Scientist: How does a small helical protein grip a surface where acidic side chains and arginines lie among exposed leucines and prolines? That is the problem posed by this GreA/GreB C-terminal domain-containing transcription elongation factor from Halomonas.

The target sequence is MSRAFTREDDERPEAPPERAISDQPNYMTQRGYEAMQRQLAVLQQRREVLMGSEALERESDLALVERDIRYYNARLASAIVVPPQSTAPEQVAFGTRVHFEDEKGNTHCYRIVGEDEALASADEQPEHTTRLLSWASPLARALMRSSVGDRVVWPRPSGNLEIEVTAIES

Our starting minibinder, 81 residues long, is GEEEEEEKKEEIKRLQRKLIRLHQMEDQLLQELVALREELYENDDDEEKREEIEEKMEELREALKDVRQMIEIVRAQLQSI

In silico complex, binder last:
Amino acid sequence: MSRAFTREDDERPEAPPERAISDQPNYMTQRGYEAMQRQLAVLQQRREVLMGSEALERESDLALVERDIRYYNARLASAIVVPPQSTAPEQVAFGTRVHFEDEKGNTHCYRIVGEDEALASADEQPEHTTRLLSWASPLARALMRSSVGDRVVWPRPSGNLEIEVTAIES
Amino acid sequence: GEEEEEEKKEEIKRLQRKLIRLHQMEDQLLQELVALREELYENDDDEEKREEIEEKMEELREALKDVRQMIEIVRAQLQSI
């Protein structure tokens, strides 16, 4: 192998940076957990294909796939899977879909999910899917344990806003 | 010759490094989209702010498409060598 990259090889930009692991409790919906398992399986299959490949992009692609496999393995290993509640939950909880109305009369609808499930929809248009709200967000924390008819305060940097829970679904 | 093979090996390594950097850009853009989506939800009651954030998100989605296209171009260049 040529030593043509001697000065640049020492800095090794060829390895992708490791993906950060959240230090929050790793709650997942059942759907989110299964989606993570499917993605891991896809990555493992890609790794097998790349290991047998002679393509010039093999080394860089393999580094990326293996980095992602490490991420998914870590997240799945620490997962706290929360099974779905009954069809008529009494309180907002992890995994529920909550409807609420703000003081201005606007209606809102979110499903409270884990960090990875919320991240997975990041590049999609909001109108195409149910809005997914990370359980750790200030809005989710304000809604947690509330019941239909409850008024809660949404603490925001721009100022508190009063909201009223109007429906809760599984 | 051997000089041409050495230049070809250097070009391959340059393209491989570019591919890694493009994937890092893709990761960064996705993280920025997540951050903007969180900001969008925090401002869901403010129509003017919501529209401003949605415009920024659309710009990032277009940038993401451009990065993904460049990834395919670099892969094609590697395959043609």

Colleague: Every structure and effect we discuss comes from computation, not measurement. Each candidate is compared with the baseline, the best design up to that point.

Scientist: Suppose we make K8R, in the binder's first helix. Is that an upgrade?

Colleague: Yes, a predicted upgrade. Lys8 has no lasting contact with the target, while Arg8 just grazes its Leu56. So faint a touch hardly explains the gain, but the swap joins the baseline.

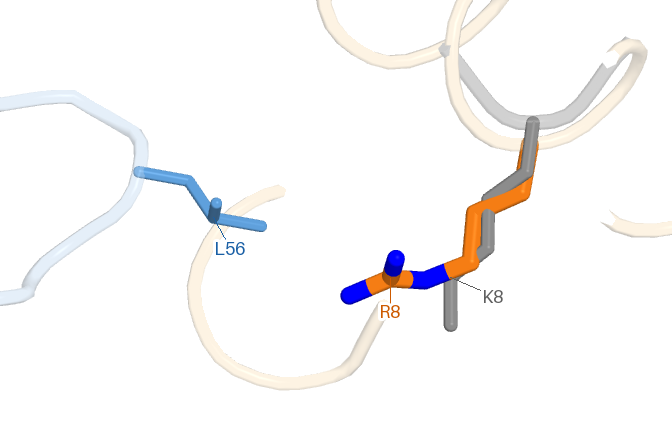
K8R near target Leu56, with the old side chain gray, the new one orange and target residues blue. The close-ups each come from a single predicted structure, whose polar contacts are dashed; some don't hold up in repeat predictions, and the text doesn't count them.

Scientist: Does R37W, farther along that helix, cost us anything?

Colleague: Yes, predicted binding drops. Arg37 hydrogen-bonds to the target's Ser121 and Ala118 backbone and rests against Ala122. With tryptophan, no reliable binding arrangement emerges, perhaps because the broad, rigid ring fits poorly. Arg37 stays.

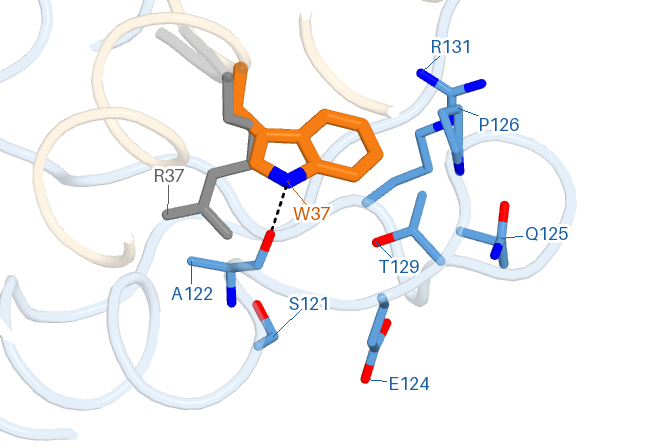
R37W with target Ser121, Ala122 and Arg131 among the surrounding residues.

Scientist: Could I81L, at the binder's tail, boost affinity?

Colleague: No, it is expected to reduce it. Ile81 sits against target Leu56, which leucine only brushes. Moving the side chain's branch seems to loosen that fit, and a new contact between binder Asp45 and target Asp102 doesn't compensate. We keep isoleucine.

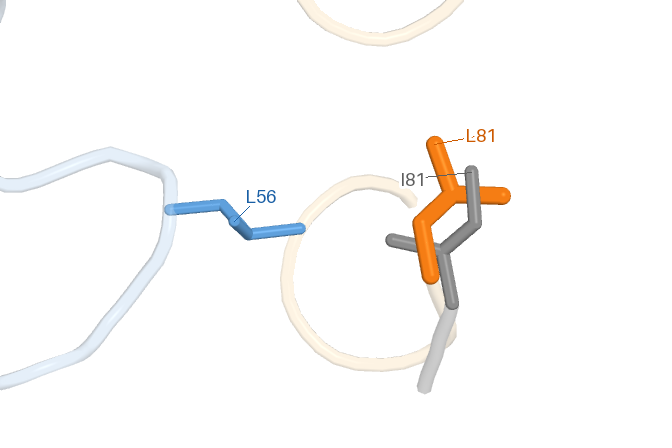
I81L beside target Leu56.

Scientist: With N43R, at the end of the first helix, would the binder hold on more firmly?

Colleague: No, less firmly in the prediction. Asn43 skims the target's Arg156 and Ser158, and the arginine candidate has no dependable placement. Repulsion from Arg156 is a plausible cause, so Asn43 remains.

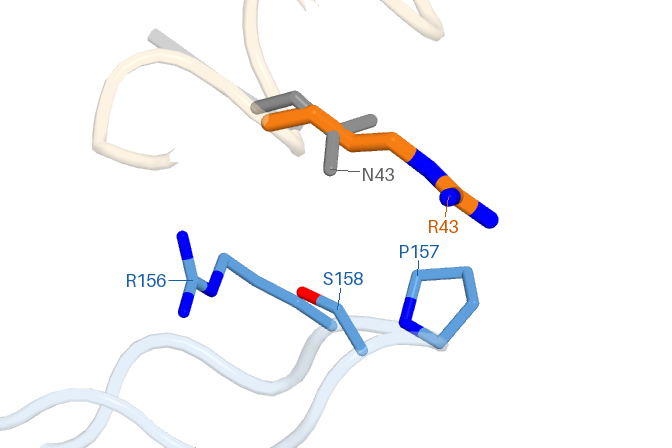
N43R alongside target Arg156, Pro157 and Ser158.

Scientist: Does L78F, in the second helix, leave binding unchanged?

Colleague: No, computed binding rises sharply. In this baseline, Leu78 lies against target Glu57, whereas Phe78 covers both Leu56 and Glu57. The larger ring probably buries more nonpolar surface. Binder Gln79 loses its hydrogen bond to Glu57, yet the candidate becomes the baseline.

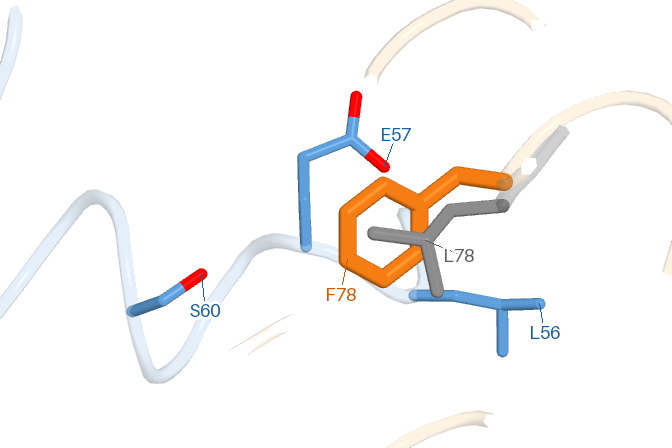
L78F with target Leu56, Glu57 and Ser60.

Scientist: Say we introduce V34N in the first helix. Would that be an upgrade?

Colleague: Yes, the prediction improves. Valine and asparagine both sit against the target's Leu119 and Ala122, so the effect may be indirect. Nearby, binder Arg37 trades its hydrogen bonds to target Ser121 for one to the Leu132 backbone, and settles against Ala118 and Ala122. We carry Asn34 forward.

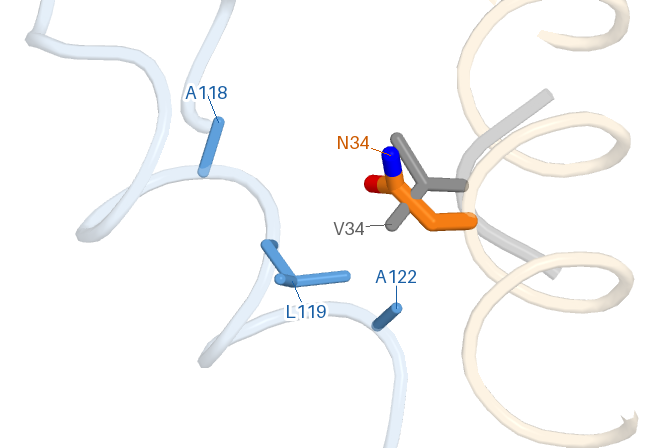
V34N beside target Ala118, Leu119 and Ala122.

Scientist: Is there a price for D44F, in the loop between the helices?

Colleague: Yes, a large predicted loss. Asp44 hydrogen-bonds to the target's His108 and Tyr110 and forms a salt bridge with Arg131. Phenylalanine can make none of those bonds, which likely explains why the complex becomes uncertain. Aspartate stays.

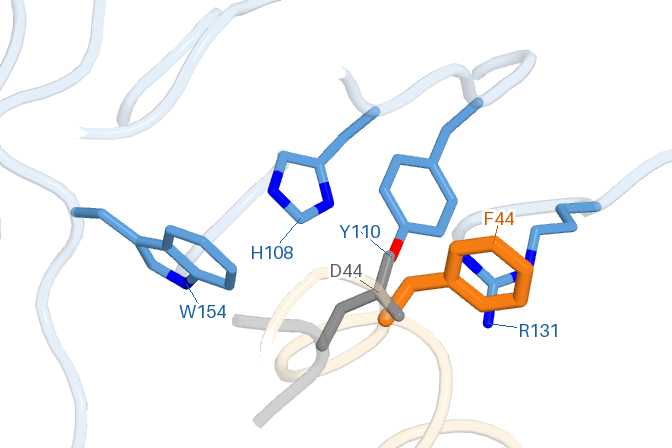
D44F laid onto the earlier design's pose, with target His108, Tyr110, Arg131 and Trp154.

Scientist: Could Q16R, in the first helix, strengthen binding?

Colleague: No, it is expected to stay level. Gln16 touches the target's Pro13 and Ser60 and hydrogen-bonds to the Leu56 backbone. Arginine retains that bond, adds a salt bridge to Glu59 and a backbone hydrogen bond to Ser60, but leaves Pro13. The changes may cancel, and the baseline stands.

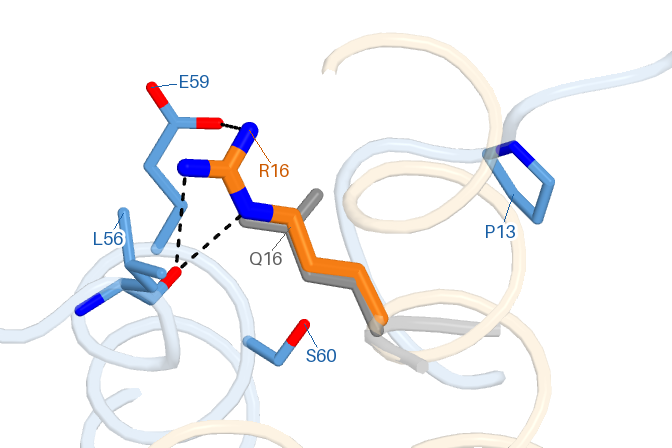
Q16R with target Pro13, Leu56, Glu59 and Ser60.

Scientist: Would R17K, next door, give a firmer hold?

Colleague: No, the modelled hold is about as firm. Arg17 leans on target Pro13, while lysine finds no consistent partner. That contact apparently contributes little, and we stay with arginine.

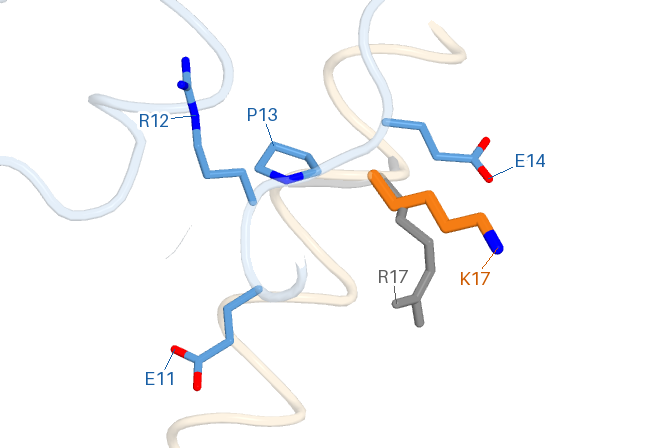
R17K near target Glu11, Arg12, Pro13 and Glu14.

Scientist: Does F78L, putting leucine back, leave binding as it is?

Colleague: No, predicted binding falls steeply. Leucine still reaches the target's Leu56 and Glu57, but binder Gln16 slips off Pro13 and Ser60, and binder Ile20 off Pro16. The ring may help seat the neighboring helix too. Phe78 is retained.

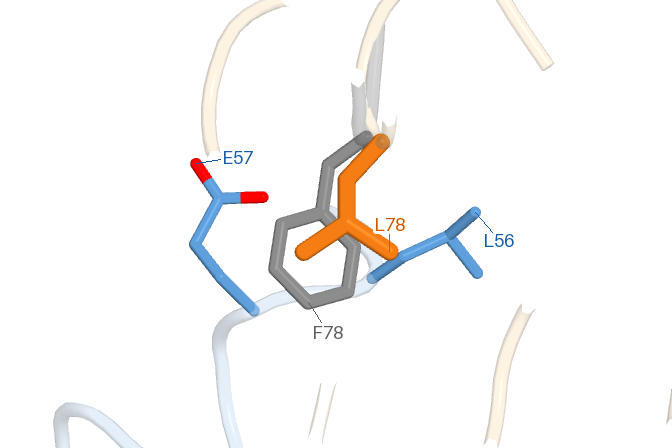
F78L beside target Leu56 and Glu57.

Scientist: Suppose we put I20E into the first helix. Is it an upgrade?

Colleague: No, a major predicted downgrade. Ile20 nestles against the target's Pro13, Pro16 and Ser60, while the glutamate candidate has no convincing bound position. Burying a charge against proline rings is probably costly, so we keep Ile20.

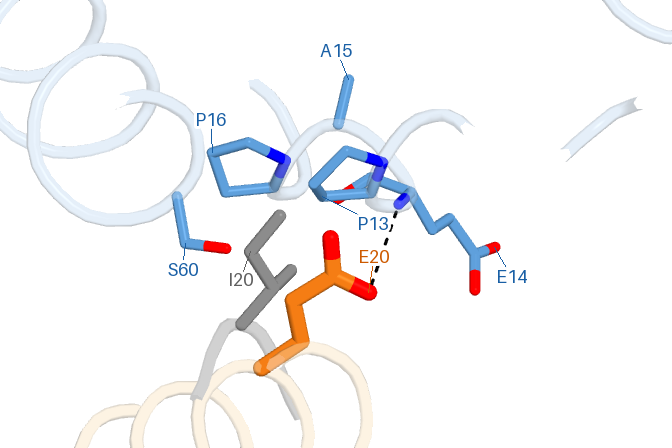
I20E with target Pro13, Pro16 and Ser60 among its neighbors.

Scientist: Does the adjacent swap L19F cost any binding?

Colleague: Yes, a great deal in the prediction. Leu19 only grazes the target's Glu57, Ser60 and Asp61. Phenylalanine presses against Ser60, Asp61 and Leu64, while binder Gln16 loses Ser60 and binder Asn34 loses Ala122. The ring may wedge the helix out of place, despite new backbone hydrogen bonds farther away. Leu19 stays.

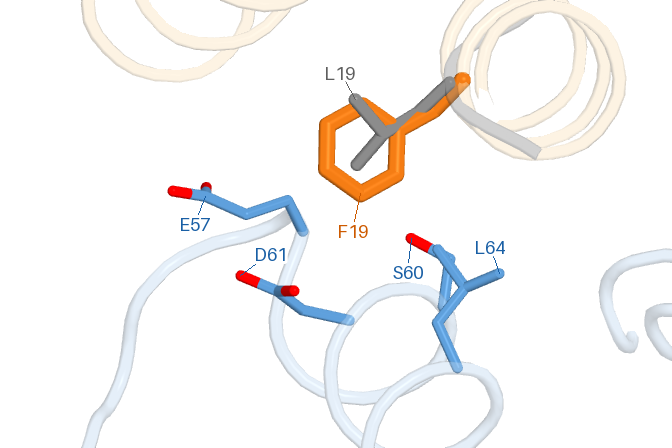
L19F facing target Glu57, Ser60, Asp61 and Leu64.

Scientist: Might Q79D, late in the second helix, raise affinity?

Colleague: No, computed affinity stays level. Gln79 hardly reaches target Glu57, and aspartate puts a like charge near it. Water may screen the repulsion at this edge. The baseline is unchanged.

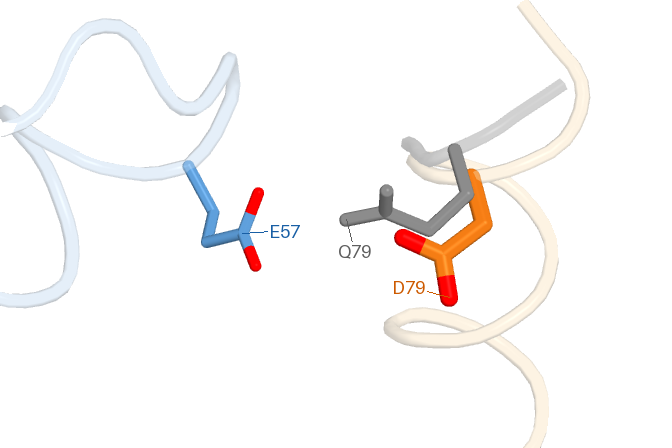
Q79D near target Glu57.

Scientist: With L64Q in the binder's second helix, would the grip be firmer?

Colleague: No, it is predicted to be much the same. Binder Leu64 brushes target Asp123, and glutamine hydrogen-bonds to it. Binder Leu30 gains target Leu119, but binder Tyr41 loses Leu133, and binder Glu42 loses Pro138 and its bond to Leu139. Those shifts may balance, and we leave the swap out.

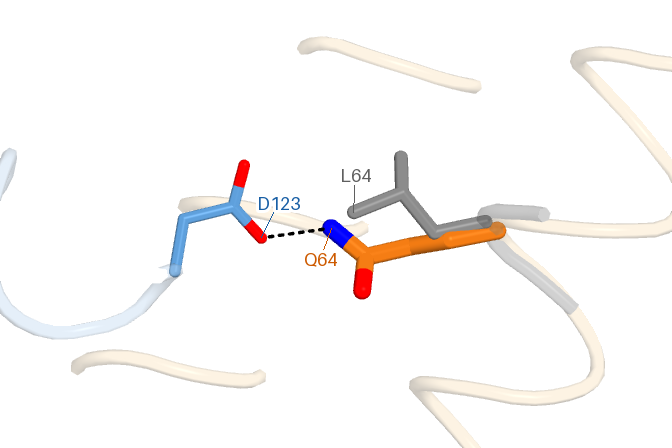
L64Q beside target Asp123.

Scientist: Do Q16R and Q24V together, both in the first helix, leave binding unchanged?

Colleague: No, predicted binding goes up. Arg16 bridges to target Glu59 and this time keeps Pro13. Where Gln24 touches target Pro17, valine covers Pro16 too, a good nonpolar match. Binder Leu19 gains target Ser60, while binder Ile81 leaves Leu56. Since Q16R alone is neutral, valine may be responsible, but it could need the arginine. Both enter the baseline.

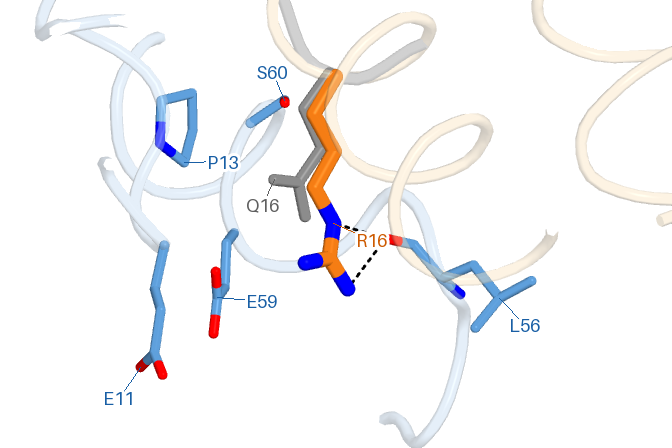
Q16R, one swap of the pair, with target Glu11, Pro13, Leu56, Glu59 and Ser60.

Scientist: Suppose we try R37L. Would that be an upgrade?

Colleague: No, more of a wash in the prediction. Leucine gives up arginine's hydrogen bonds to the target's Ala118 and Leu132 backbones and touches only Ala122, which binder Asn34 now loses. Those bonds look dispensable, suggesting that tryptophan's trouble here is its bulk. The baseline keeps Arg37.

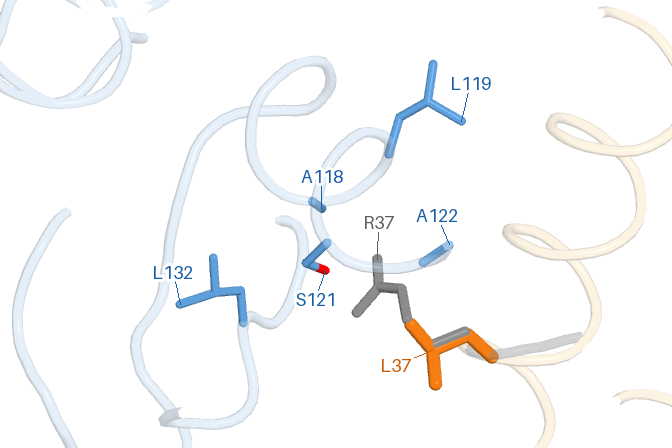
R37L with target Ala118, Leu119, Ser121, Ala122 and Leu132.

Scientist: Do E42I in the first helix and R61Y in the second cost us anything together?

Colleague: Yes, modelled binding weakens. Glu42 lies against the target's Pro138 and Leu139 and hydrogen-bonds to Trp154 and the Leu139 backbone, whereas isoleucine only rests on Arg156. Binder Arg61 skims target Gln125, while tyrosine bonds to the Glu124 backbone. Losing glutamate's bonds could be the cause, but neither swap appears alone, so we can't assign blame. Neither is kept.

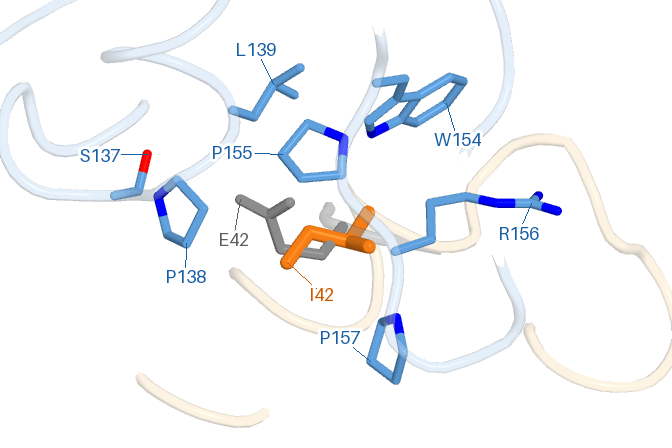
E42I, one swap of the pair, with target Pro138, Leu139, Trp154 and Arg156.

Scientist: Which design comes out best overall?

Colleague: The one carrying K8R, Q16R, Q24V, V34N and L78F. It has a confidently modelled interface and is predicted to bind far better than the start.

Its sequence is GEEEEEERKEEIKRLRRKLIRLHVMEDQLLQELNALREELYENDDDEEKREEIEEKMEELREALKDVRQMIEIVRAQFQSI

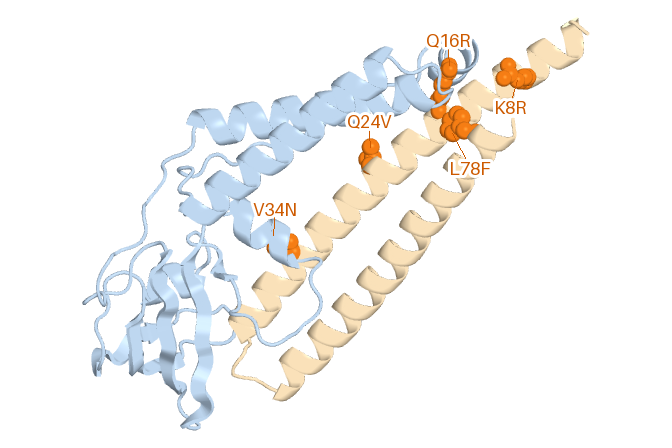
The final complex, with the target pale blue, the binder pale orange and the side chains that differ from the start as orange spheres.

Scientist: So what does this target want from a binder?

Colleague: The predictions favor nonpolar cover at one end of the site: an aromatic ring at binder position 78 over the target's Leu56 and Glu57, and isoleucine at 20 against its prolines. Valine at 24 extends that cover and is favored together with arginine at 16. At the other end, they favor a small acid at binder position 44, meeting the target's His108, Tyr110 and Arg131, and possibly glutamate at 42. Asparagine at 34 and arginine at 8 help for less obvious reasons. Binder Asp27, Asp45, Arg68 and Arg75 also form modelled salt bridges, though no swap tests them.

The predictions argue against large rings at binder positions 19, 37 and 44, a negative charge at 20, arginine at 43, and leucine at 78 or 81. An extra hydrogen bond or salt bridge is not enough by itself, so judge each swap by how the whole interface settles around it.